User: The target is bacterial ribosome-recycling factor.

Target sequence: MYQKMLDELKKKFEHIIERLSEDIATVRTGRSSSSLVDNISVTYYGSTMPLKQMAQVTTPDPSSIVIQPWDKGALNDIELAIRNSDLGLSPTNDGSFIRISLPPLTEERRNELIRNVSKKGEEGRIALRNIRGEVWDQIKKMEKKSEITQDDRYKAEEELNKIIDEYNRKIEAMIESKEKELKTI

Starting minibinder: MRITLDEAREFLRKSRRLRRVFDAWVEFMRSDSDDAQDAVSRFFPLLSEEERKEFMAIIALVYELQQ

All structures and outcomes here are predictions, so experiments might show something different. What does E49Q do in binder helix 4?

Model: Predicted binding is about the same, so the starting design remains the baseline. Binder Glu49 hydrogen-bonds to target Tyr45, whereas glutamine finds no steady partner. New contacts elsewhere, including a hydrogen bond from binder Ser41 to target Trp70, may compensate.

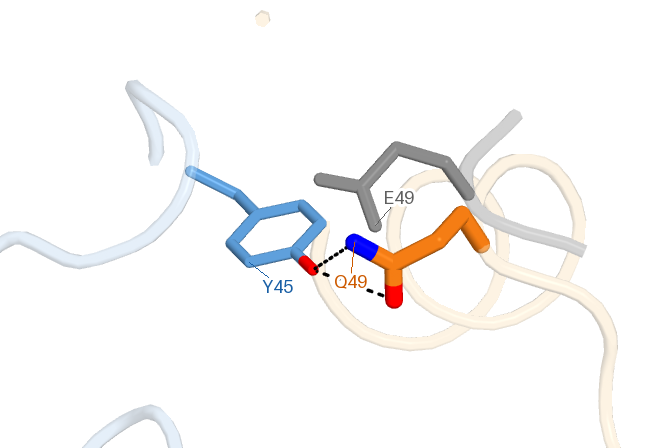
E49Q beside target Tyr45, with the old side chain gray, the new one orange and target residues blue. These views use one predicted model apiece and draw its polar contacts as dashes; the text follows the consensus of the predictions, so the two can differ.

User: What about R52I, on the same helix?

Model: The calculation shows no clear preference, and the baseline stays. Arginine lies against target Tyr45, while isoleucine rests against target Asp71, exchanging one loop contact for another.

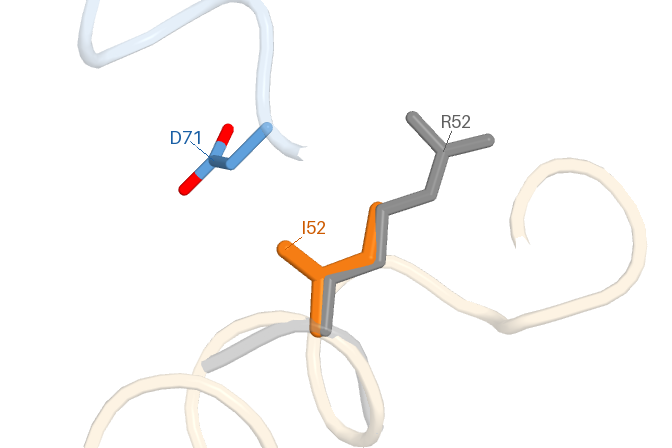
R52I near target Asp71, with the old binder overlaid on the new pose.

User: How do F28Y in helix 2 and Y63W in helix 4 fare together?

Model: They are predicted to improve binding, and both enter the baseline. Binder residue 28 moves from target Gln56 to Lys52 and Trp70, and hydrogen-bonds to the Lys52 backbone, which a phenylalanine side chain cannot do. The larger ring at binder position 63 keeps target Pro50 and Gln53 and adds Met49. Either mutation, or both, could be responsible.

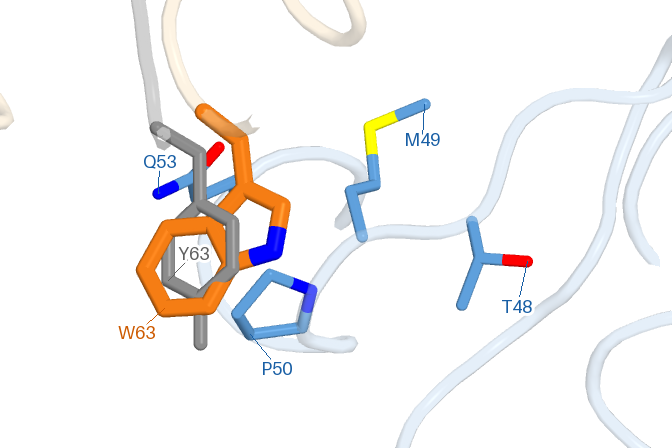
Y63W with target Thr48, Met49, Pro50 and Gln53.

User: And W25V in helix 2 with W63F?

Model: The modelled interaction gets much weaker, and neither is kept. In the baseline, binder Trp25 touches target Gln53 and Trp70 and hydrogen-bonds to the Gln53 backbone, while binder Trp63 covers target Met49, Pro50 and Gln53. The mutant cannot be placed reliably, so lost aromatic surface is only a plausible explanation.

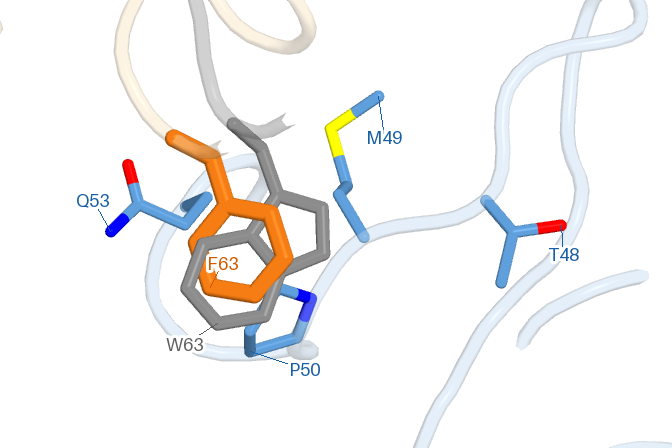
W63F with target Thr48, Met49, Pro50 and Gln53.

User: What happens with M56F in helix 4?

Model: It is expected to enhance affinity and joins the baseline. Methionine contacts target Tyr44, Met54 and Asp71; phenylalanine keeps these and also reaches Tyr45 and Met49. A rigid ring probably fills this aromatic, methionine-rich patch better, although several hydrogen bonds also rearrange elsewhere.

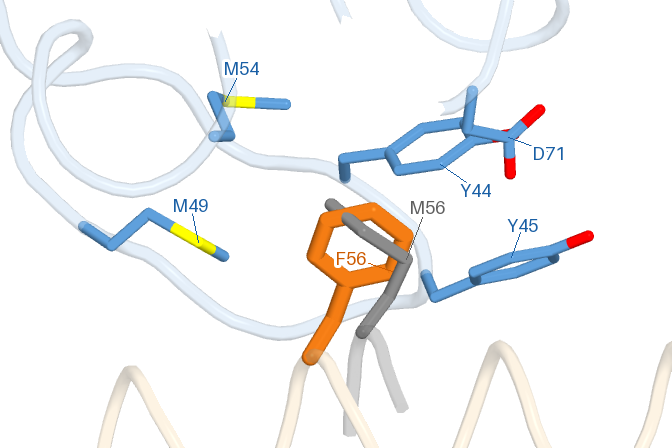
M56F among target Tyr44, Tyr45, Met49, Met54 and Asp71.

User: How about V40T in helix 3 with R52K?

Model: Predicted binding is weaker, so the baseline holds. Binder Arg52 now forms a salt bridge with target Asp71, but lysine only grazes that residue and Tyr45. Binder Thr40 meets target Trp70 as valine does, though with a more polar side chain. This mutant alone cannot separate the two effects.

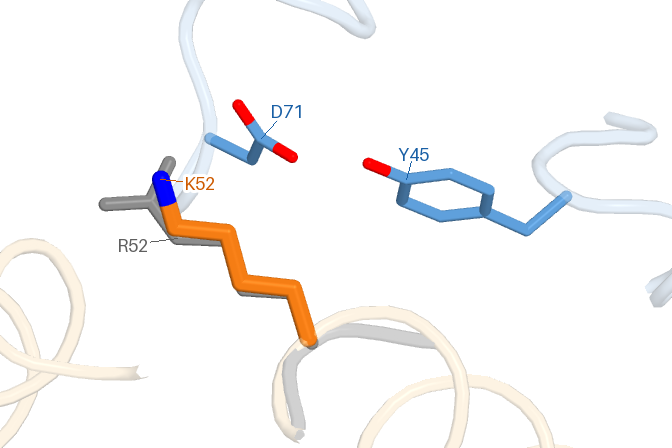
R52K with target Tyr45 and Asp71.

User: What if V40T is paired with M29F in helix 2?

Model: That pair is strongly disfavored by the calculation and is dropped. Binder residue 29 still touches target Gln53, and binder residue 40 still touches target Trp70, so the contacts do not explain the loss.

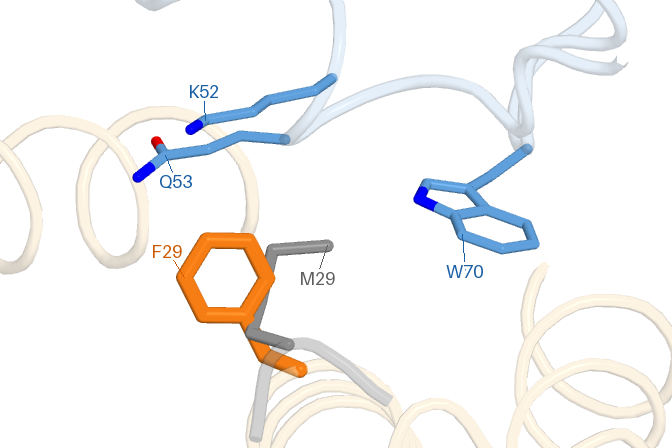
M29F with target Lys52, Gln53 and Trp70.

User: And R52K alone?

Model: It is predicted to impair binding, so arginine stays. The salt bridge to target Asp71 disappears, while binder Glu49 gains a hydrogen bond to target Tyr45. In this baseline, the shorter lysine apparently cannot replace arginine's broad charged tip. The earlier V40T and R52K result therefore need not reflect any harm from threonine.

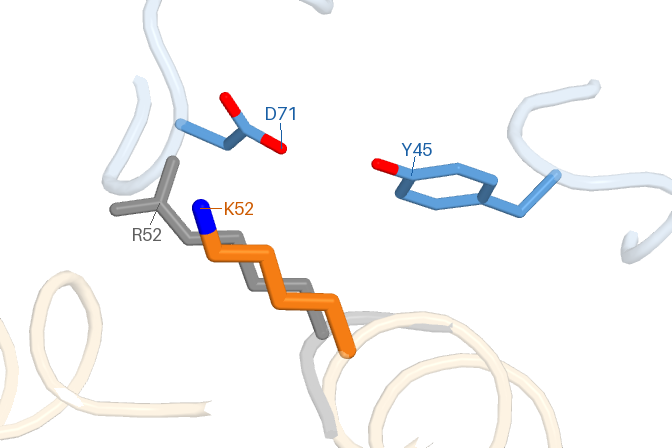
R52K beside target Tyr45 and Asp71.

User: What does reversing a charge with E49K do?

Model: Expected affinity hardly changes, and the baseline stands. Both glutamate and lysine merely brush target Tyr45, which suggests that charge matters little at this peripheral position.

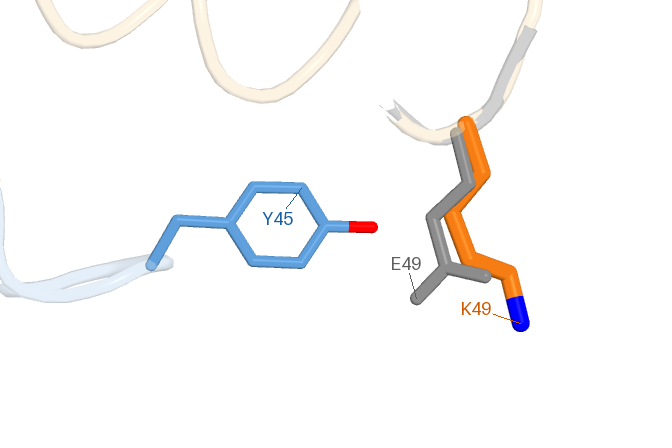
E49K beside target Tyr45.

User: How does R52W fare?

Model: Predicted binding is far weaker, and the mutation is discarded. Tryptophan is bulky and cannot reproduce arginine's salt bridge with target Asp71. Either feature might contribute, but the mutant's placement is too uncertain to tell.

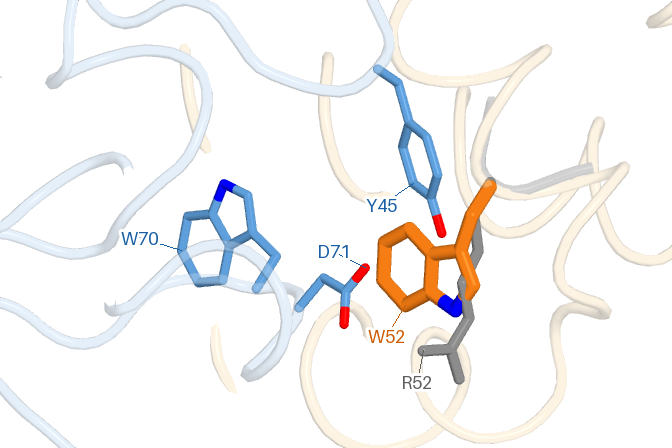
R52W with target Tyr45, Trp70 and Asp71.

User: What about D34N in helix 3 with A60Q in helix 4?

Model: The modelled interaction is about as strong as before, so neither carries forward. Binder residue 34 has no stable target contact in either form. Binder Ala60 touches target Met49, whereas glutamine reaches target Ser47 and Thr48 and hydrogen-bonds to the latter's backbone. Losing a backbone hydrogen bond between binder Met1 and target Tyr45 may offset that gain.

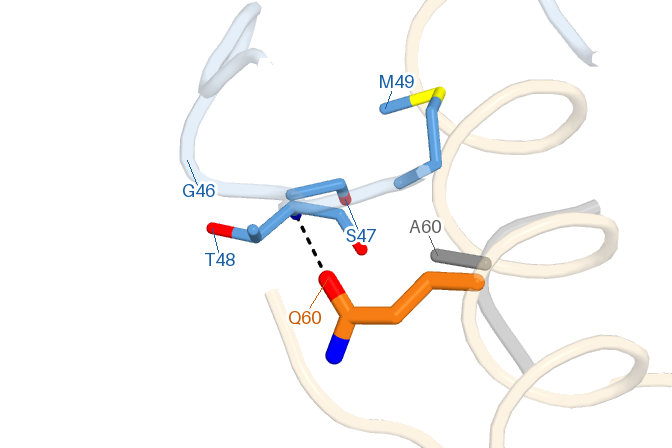
A60Q with target Gly46, Ser47, Thr48 and Met49.

User: And F56W?

Model: It is expected to reduce affinity sharply, so phenylalanine remains. Tryptophan touches the same target residues and adds a hydrogen bond to Asp71, while binder Met1 loses its backbone bond to target Gly46. Those changes hardly explain so large a drop; perhaps the bigger ring crowds the patch.

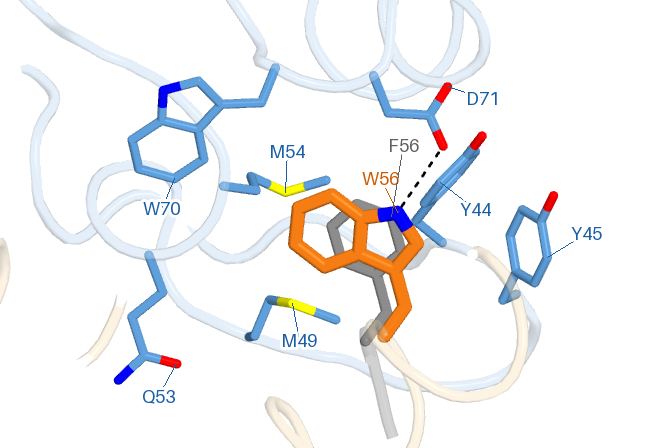
F56W among target Tyr44, Tyr45, Met49, Gln53, Met54, Trp70 and Asp71.

User: What does Q37A do in helix 3?

Model: The modelled interaction gets stronger, making this mutant the baseline. Alanine gives up glutamine's hydrogen bond to target Gln56 but still touches that residue and now meets Trp70. Binder Tyr28 and Met29 also gain contacts with target Gln56 and Lys52, respectively. A small, helix-favoring side chain may let the surfaces settle closer.

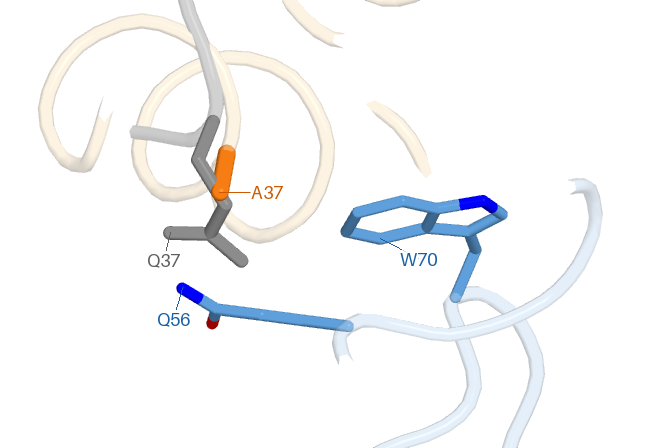
Q37A with target Gln56 and Trp70.

User: How does R52K behave on this baseline?

Model: Here predicted binding is essentially unchanged, and arginine is retained. Lysine again loses the salt bridge to target Asp71, and binder Glu49 again bonds to target Tyr45. The contacts do not show why the penalty vanishes, but the bridge's value seems to depend on the surrounding sequence.

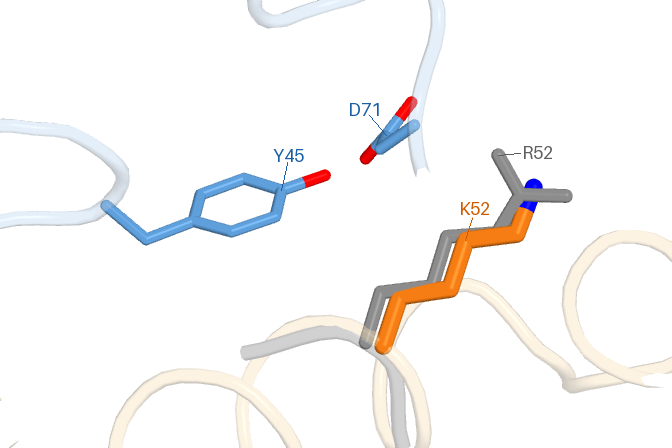
R52K near target Tyr45 and Asp71.

User: What about F44V in helix 3?

Model: It is neither favored nor disfavored by the calculation, leaving the baseline in place. Valine contacts target Trp70 and Asp71 just as phenylalanine does, so a ring appears unnecessary here.

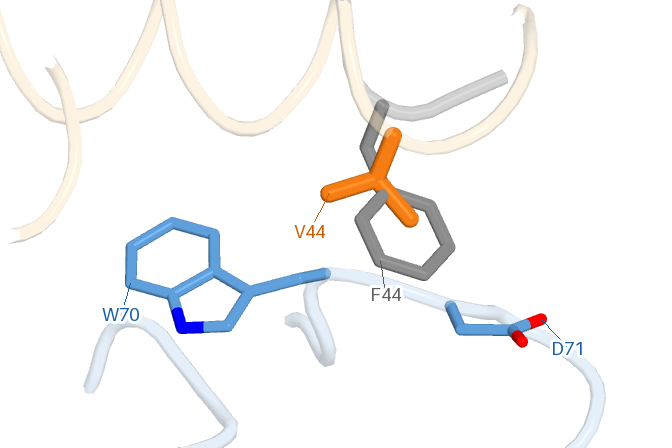
F44V with target Trp70 and Asp71.

User: And S41I in helix 3 with I59V in helix 4?

Model: Expected affinity stays about level, and the pair is not adopted. Binder Ile41 rests against target Gln68 and Trp70, which serine only skims. The shorter side chain at binder position 59 keeps target Gln53 but loses Met49. The effects may cancel, or both may be small.

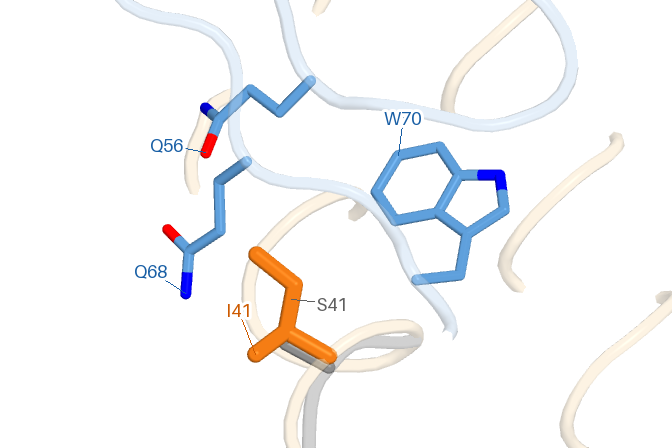
S41I with target Gln56, Gln68 and Trp70.

User: Which design is best overall?

Model: The one carrying F28Y, Q37A, M56F and Y63W, whose predicted binding is far stronger than the starting design's and whose interface is confidently modelled.

Final sequence: MRITLDEAREFLRKSRRLRRVFDAWVEYMRSDSDDAADAVSRFFPLLSEEERKEFFAIIALVWELQQ

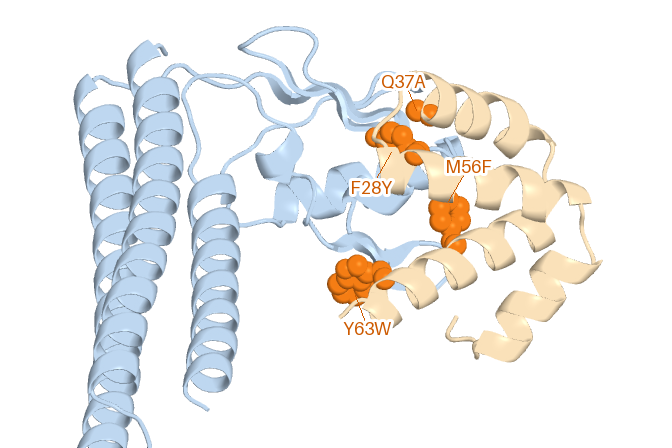
The final complex, with the target pale blue, the binder pale orange and the mutated side chains as orange spheres.

User: What does this target want from a binder?

Model: The predictions favor well-fitted, largely nonpolar side chains over two target areas. The patch formed by Tyr44, Tyr45, Met49 and Met54 prefers phenylalanine at binder position 56 to methionine or tryptophan. Target Trp70 is surrounded by binder Trp25, Tyr28, Ala37, Val40 and Phe44, with a small residue favored at 37 and valine tolerated at 44.

Alongside these, binder Met29, Ile59 and Trp63 meet target Gln53, though Trp63 and Tyr28 are supported only as a pair. Binder Met1 hydrogen-bonds through its backbone to target Tyr45, Gly46 and Ser47. Arginine is the safest choice at binder position 52, opposite target Asp71, although its advantage varies with the baseline.

The calculations argue against tryptophan at binder position 52 or 56, shrinking Trp25 and Trp63 together, and combining M29F with V40T. They also suggest putting fit ahead of extra hydrogen bonds: F56W adds one at its own position and is disfavored, while Q37A gives one up and is favored.